Nanobody mutations against an Azovibrio restrictus regulator

The target is the FeoC-like transcriptional regulator from Azovibrio restrictus.

Target sequence: MTPSELRTYLRQRGQASLVDLVARFDTDPEVVRDVLGYWQRKGRIQEAAAGCGKTCSNCNNGPVVFYQWQE

Starting nanobody, numbered sequentially along the chain: DVQLVESGGGLVNPGGSLRLSCAASGRTLSDYITGWFRQAPGKEREFVVAINRGGRTGDAVSLEGRFTISRDNAKNTVYLQINSLRPEDTAVYYCASSGLRYYVGPLEPDLVDYWGQGTLVTVSS

Predicted starting complex, target first:
Amino acid sequence: MTPSELRTYLRQRGQASLVDLVARFDTDPEVVRDVLGYWQRKGRIQEAAAGCGKTCSNCNNGPVVFYQWQE
Amino acid sequence: DVQLVESGGGLVNPGGSLRLSCAASGRTLSDYITGWFRQAPGKEREFVVAINRGGRTGDAVSLEGRFTISRDNAKNTVYLQINSLRPEDTAVYYCASSGLRYYVGPLEPDLVDYWGQGTLVTVSS
């Protein structure tokens, strides 16, 4: 998984959770967090605070953080 | 204020070797990905090799392992060892520092936060 591949995926998808990204790229969560953090520090990714009731079918695992690309 | 200063460039014969240095200030290189790019006349800047926070390295496949990066944490310096030099290796070599830490693989220029001034390597033909 390259940082650019993650960018392209988020631009196409609109938003994704850490679990979605790890599953999509089959990549160590620590590496995925590193790339997300990098883009966040550049102002290119924002977190959508967990809209668990809006976006997940099961909230038993607590809030889910979604990431979205900022054009 | 982050500065990267390359040195060690020069004229070398084909088949020879050269070691480039990149001394940094304002950033601890061992905390981040540091790497080398090069730009031949009339060409775009291309990735050569990088080393991550954990000491893992990734190089461009086309370079056939002739380029080795190393790091001296005490001197806050990275090195590029270039072996079996060829005329097509003639280029300005740039030190590059990214805010990424763990990624291993090719680094695109837009992921580089700080560039050095470059050092010229000329391989005679």

All structures and binding outcomes here are computed predictions, not laboratory measurements.

What does Tyr102→Val do in the binder's CDR3 loop, where tyrosine lies against the target's Glu30 and Asp34 and makes a backbone hydrogen bond to Asp34? The mutation is predicted to be advantageous and becomes the baseline. Valine keeps these contacts, so the ring seems unnecessary, though they do not explain the gain.

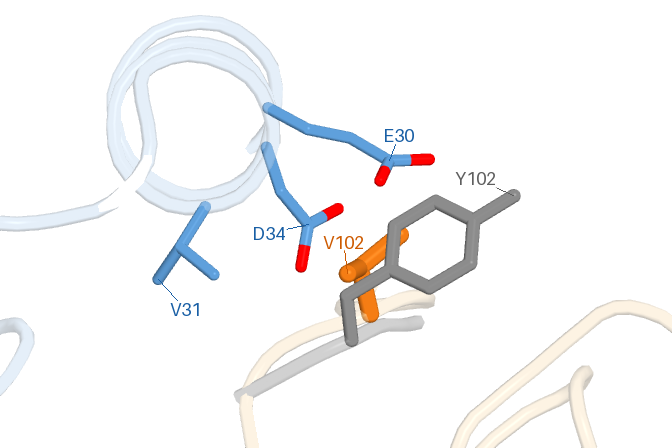
Tyr102→Val near the target's Glu30, Val31 and Asp34, with the old side chain gray, the new one orange and target residues blue. Each close-up shows one of several predicted models, with close polar atoms joined by dashes; the text goes by what most predictions agree on, which may be fewer bonds.

How does Leu111→Val fare, given that this CDR3 leucine rests on the target's Pro3, Tyr38 and Trp39 and hydrogen-bonds to Tyr38 through its backbone? It is predicted to be advantageous and is carried forward. Valine preserves those interactions, and the binder's Asp113 now packs against Tyr38. A shorter hydrophobic side chain may let the loop settle closer.

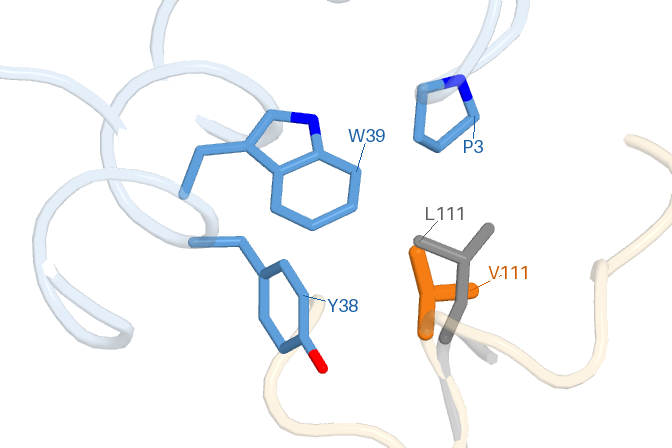
Leu111→Val with the target's Pro3, Tyr38 and Trp39.

What follows from Asp113→Ser, at a CDR3 aspartate that packs and hydrogen-bonds with the target's Tyr38 and forms a salt bridge with Lys42? The change is predicted to be severely damaging. Serine only grazes both residues, probably lacking the charge and reach to hold them.

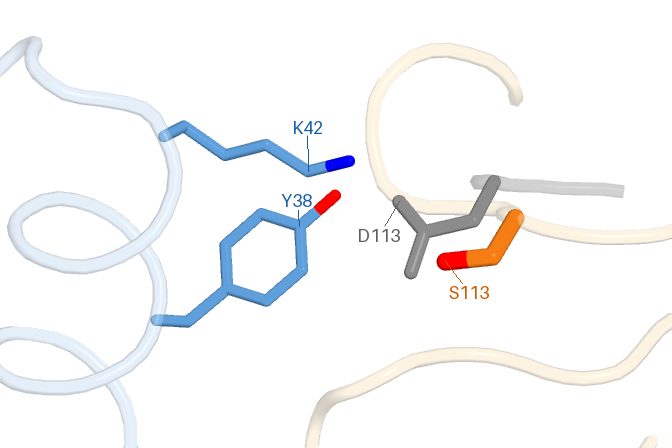
Asp113→Ser with the target's Tyr38 and Lys42.

What about Leu100→Asn/Tyr103→Ile in CDR3? The leucine sits against the target's Asp34, Val35 and Tyr38, while the tyrosine meets Thr2 and Pro3 and makes a backbone hydrogen bond to Asp34. Together the mutations are predicted to be very damaging, and the binder cannot be placed reliably. Lost hydrophobic packing is plausible, but this step cannot apportion the blame.

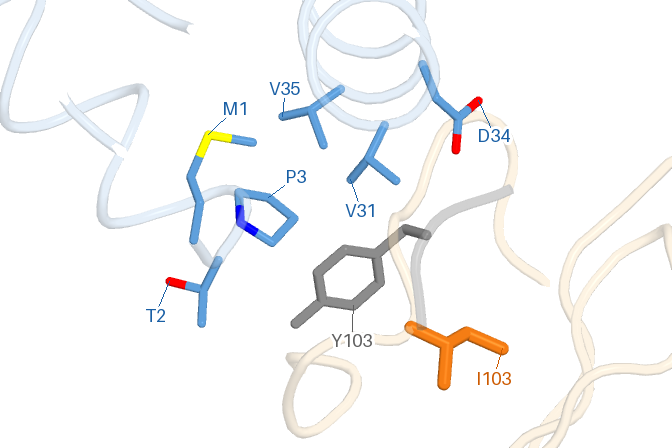
Tyr103→Ile, overlaid on the baseline pose, with target residues including Thr2, Pro3 and Asp34.

How does Asp113→Phe affect the binder position that engages the target's Tyr38 and Lys42? It is predicted to be highly damaging, leaving no trustworthy binding arrangement. Phenylalanine, like serine, cannot form the salt bridge, which suggests that the carboxylate matters.

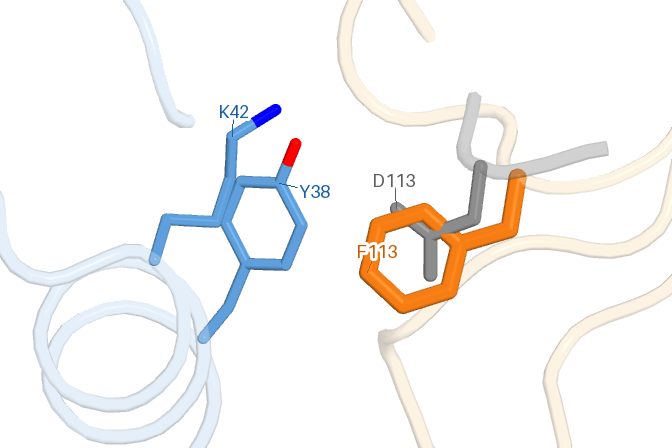
Asp113→Phe with the target's Tyr38 and Lys42.

What happens with Leu100→Gln, replacing the side chain that covers the target's Asp34, Val35 and Tyr38? This step is predicted to be severely damaging, and the binder's placement is uncertain. A polar amide probably suits the greasy surface of Val35 and Tyr38 poorly.

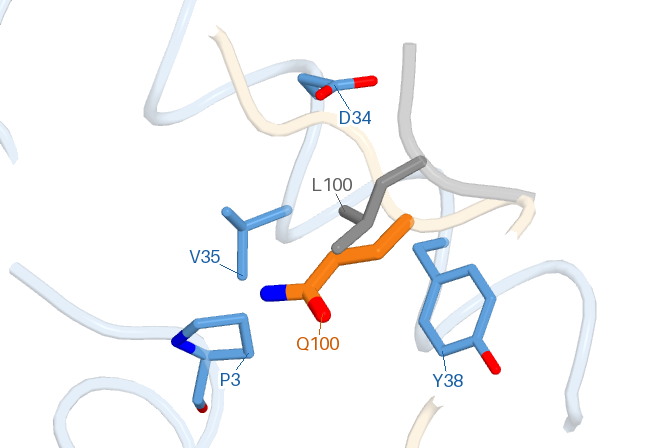
Leu100→Gln, overlaid on the baseline pose, with the target's Pro3, Asp34, Val35 and Tyr38.

What comes of Ser98→Asn, where the CDR3 serine only brushes the target's Tyr38? The mutation is predicted to be damaging. Asparagine packs on Tyr38, and the binder's Tyr103 and Leu107 gain contact with the target's Val31 and Pro3, respectively. However, the binder's Glu108 loses a hydrogen bond to the target's Ser4, hinting that the extra bulk shifts the loop.

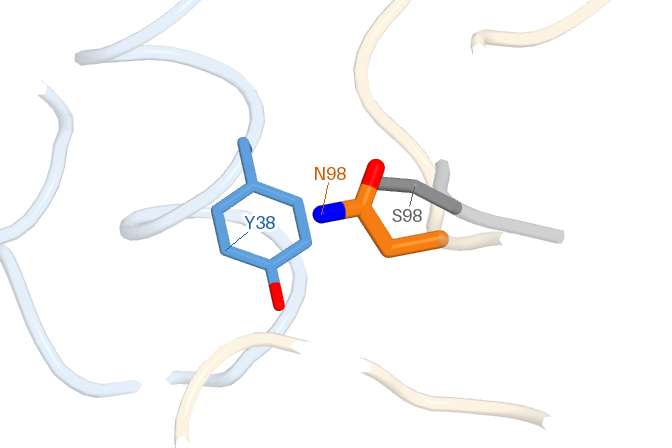
Ser98→Asn with the target's Tyr38.

How does Leu100→Phe alter the binder's fit against the target's Asp34, Val35 and Tyr38? It is predicted to be damaging, though less so than glutamine. The ring keeps Val35 and Tyr38 but trades Asp34 for Pro3, which the binder's Val111 no longer reaches. Shape seems to matter here as well as hydrophobicity.

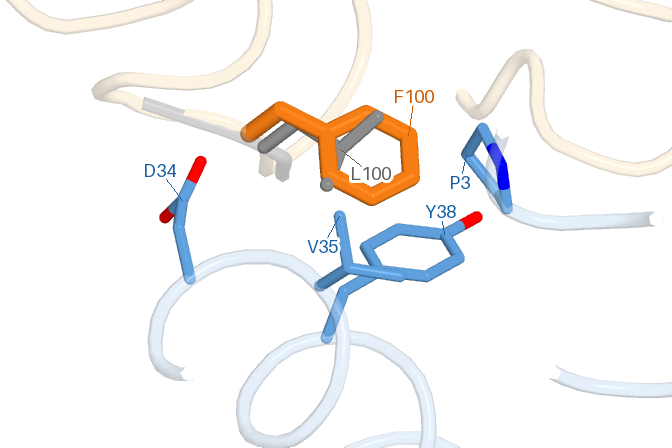
Leu100→Phe with the target's Pro3, Asp34, Val35 and Tyr38.

What is the effect of Val112→Ile, at a CDR3 residue that scarcely meets the target's Tyr38? It is predicted to be tolerated, with no clear gain, so the baseline stands. Isoleucine remains just as peripheral, and the binder's Asp113 loses its packing on Tyr38 at little apparent cost.

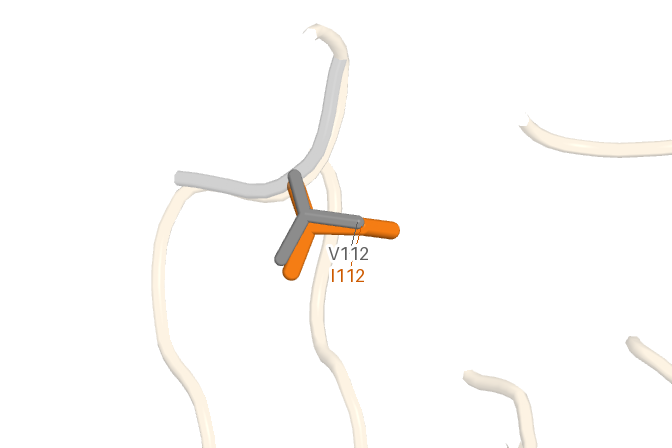
Val112→Ile, with no target residue near enough to show.

What does Gly58→Ser/Asp110→Glu bring, when the CDR2 glycine has no lasting target contact and the CDR3 aspartate forms a salt bridge with the target's Arg7? The pair is predicted to be advantageous, and both join the baseline. Ser58 stays off the interface, while Glu110 keeps the bridge and packs against the target's Trp39. The binder's Glu108 gains a hydrogen bond to the target's Thr2 and packing on Ser4, although the binder's Val102 leaves Glu30. Glutamate's extra length may help, but neither mutation is tested alone.

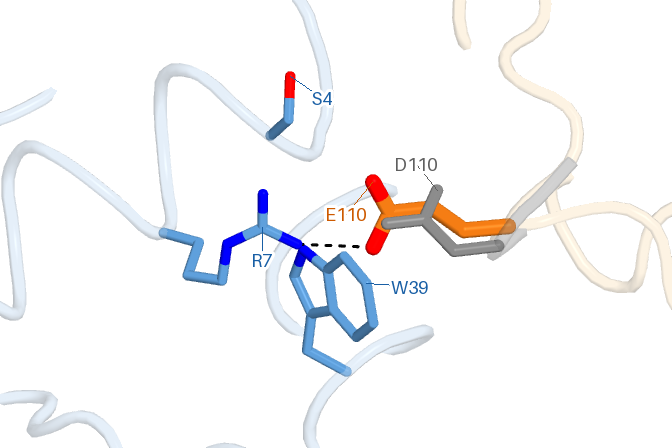
Asp110→Glu with the target's Ser4, Arg7 and Trp39.

What about Arg101→Lys, where the CDR3 arginine makes a backbone hydrogen bond to the target's Asp34 and lies near the like-charged Arg41? Predicted to be tolerated, it leaves the baseline in place. Lysine retains both the bond and the potential repulsion, which probably explains why little changes.

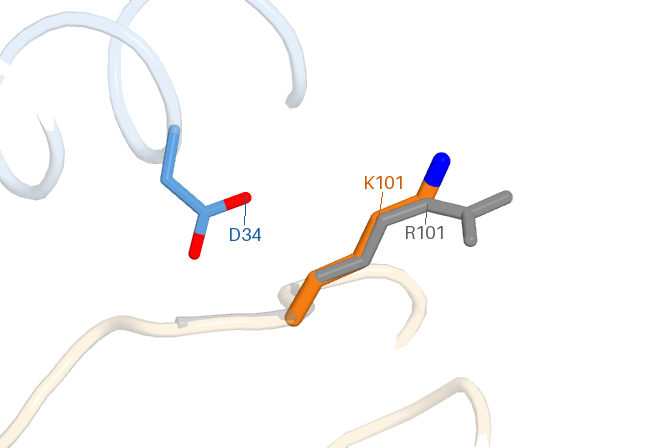
Arg101→Lys with the target's Asp34.

How does Asp31→Thr play out in CDR1, where the aspartate has no persistent contact with the target? The swap is predicted to be neutral and is not kept. Threonine also stays clear of the target.

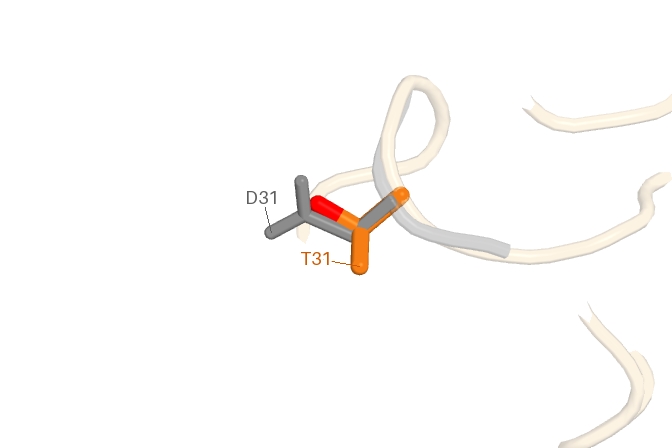
Asp31→Thr, with no target residue in range.

And Gly54→Leu, at a CDR2 glycine with no regular target partner? This is predicted to be tolerated without benefit, and glycine stays. Leucine finds no stable contact, so its hydrophobic surface presumably goes unused.

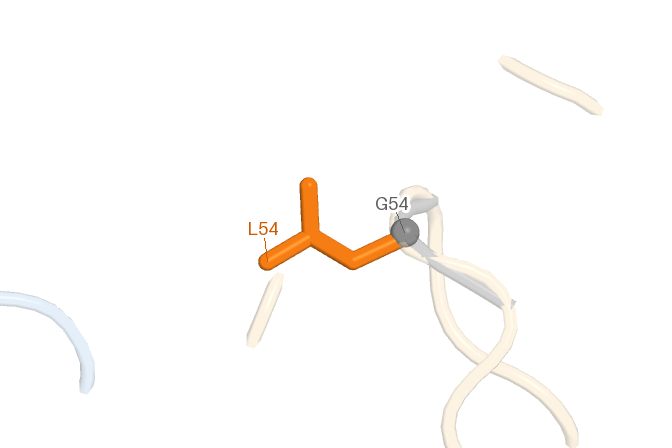
Gly54→Leu, with no target residue close enough to draw.

What results from Pro106→Ile, at a CDR3 proline that skims the target's Thr2? The step is predicted to be tolerated, but does not displace the baseline. Isoleucine loses that faint contact, and the binder's Val102 regains the target's Glu30. The proline ring appears dispensable.

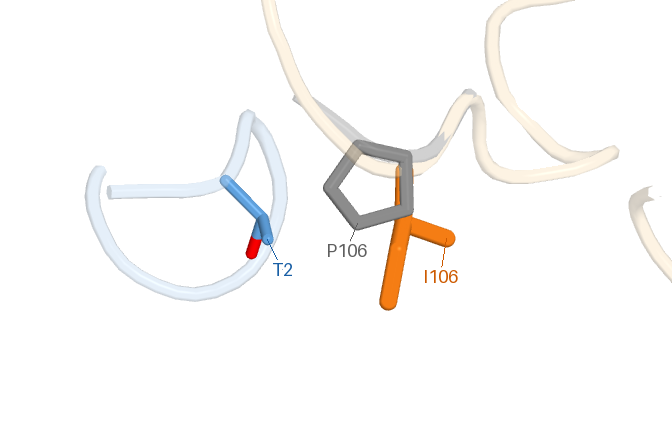
Pro106→Ile with the target's Thr2.

How does Ser98→His fare at the binder position just grazing the target's Tyr38? It is predicted to be strongly damaging. Histidine packs on Tyr38, and the binder's Leu100 and Val102 gain contacts, but its Tyr103 loses the target's Pro3 and Val35, and its Glu110 loses Trp39. The ring may push the loop out of position.

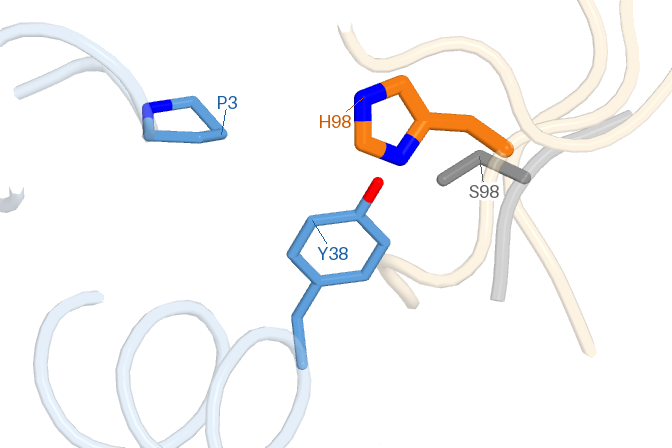
Ser98→His with the target's Pro3 and Tyr38.

What does Gly99→Ile do, given that this CDR3 glycine hydrogen-bonds through its backbone to the target's Arg41? The mutation is predicted to be damaging. Isoleucine keeps the bond and packs on the target's Tyr38 and Arg41, but the binder's Asp113 loses its packing against Tyr38. Glycine's small size or flexibility may suit this spot better.

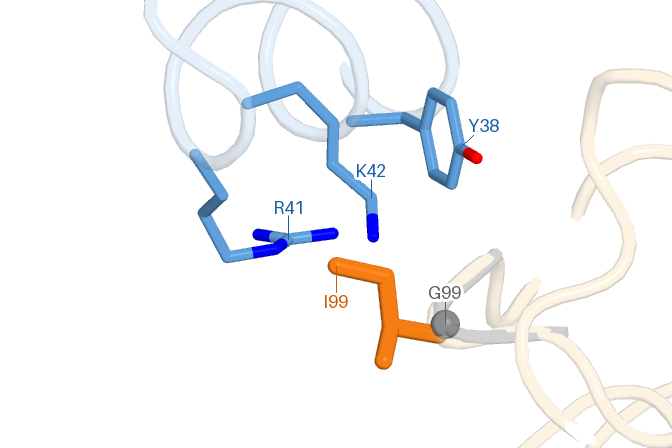
Gly99→Ile with the target's Tyr38, Arg41 and Lys42.

What follows from Val102→Tyr/Glu110→Trp, where the valine holds the target's Asp34 and the glutamate engages Arg7 and Trp39? The combination is predicted to be very damaging. Tyrosine keeps Asp34 and adds the target's Glu30, while tryptophan lies on Pro3, Tyr38 and Trp39 without the salt bridge. The binder's Glu108 and Val111 lose hydrogen bonds to Thr2 and Tyr38, respectively. Losing the charge probably hurts, but tyrosine was already less favorable than valine, so both mutations may contribute.

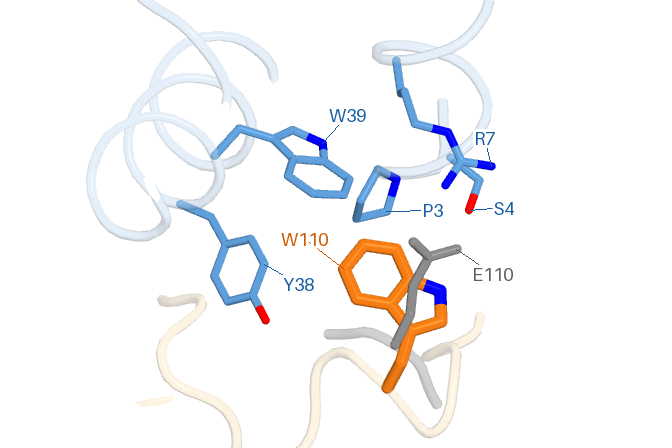
Glu110→Trp with the target's Pro3, Ser4, Arg7, Tyr38 and Trp39.

How does Ser98→Val affect the binder, whose serine hardly reaches the target's Tyr38? It is predicted to be severely damaging. Valine makes no lasting target contact. Although the binder's Val102 and Pro106 gain packing, its Tyr103 loses the target's Val35, and its Glu108 loses hydrogen bonds to Thr2 and the Ser4 backbone. With asparagine and histidine also faring poorly, serine's small size may preserve the loop's shape.

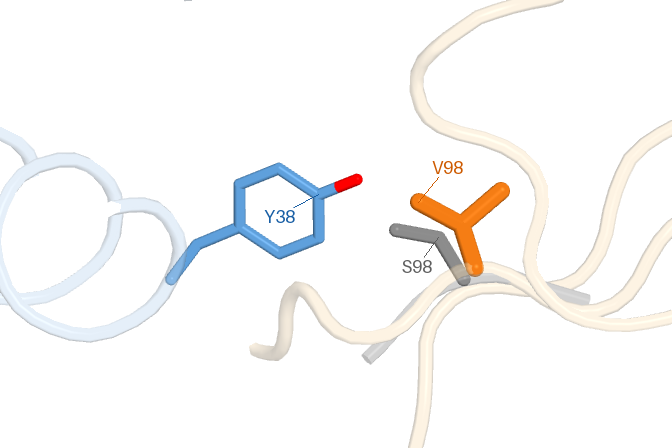
Ser98→Val with the target's Tyr38.

The best design carries Gly58→Ser/Tyr102→Val/Asp110→Glu/Leu111→Val. It is predicted to be far better than the start, with a confidently modelled interface.

Final sequence: DVQLVESGGGLVNPGGSLRLSCAASGRTLSDYITGWFRQAPGKEREFVVAINRGGRTSDAVSLEGRFTISRDNAKNTVYLQINSLRPEDTAVYYCASSGLRVYVGPLEPEVVDYWGQGTLVTVSS

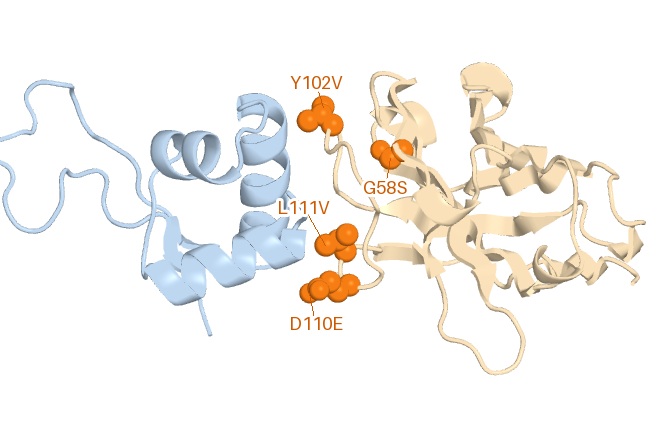
The final complex, with the target pale blue, the binder pale orange and side chains that differ from the start as orange spheres.

What does this target want from a binder? The predictions favor an interface carried by CDR3 on a largely helical surface. At its center, they favor moderately sized aliphatic side chains: Leu100 against the target's Val35 and Tyr38, Val111 against Pro3, Tyr38 and Trp39, and Val102 beside Asp34. Around these they favor acids, with Glu110 paired to the target's Arg7 and Asp113 to Lys42 and Tyr38.

The binder's Tyr103 covers the target's Thr2, Pro3 and Val35, and its Glu108 hydrogen-bonds to Thr2 and Ser4, though neither is mutated alone. Backbone hydrogen bonds tie the binder's Gly99 to Arg41, residues 101 to 103 to Asp34, and Val111 to Tyr38.

The predictions argue against enlarging Ser98 or Gly99, putting an amide or aromatic ring at position 100, and giving up either salt bridge. Added contacts can come at the expense of existing ones, while the mutations tried at binder positions 31, 54, 101, 106 and 112 make little predicted difference.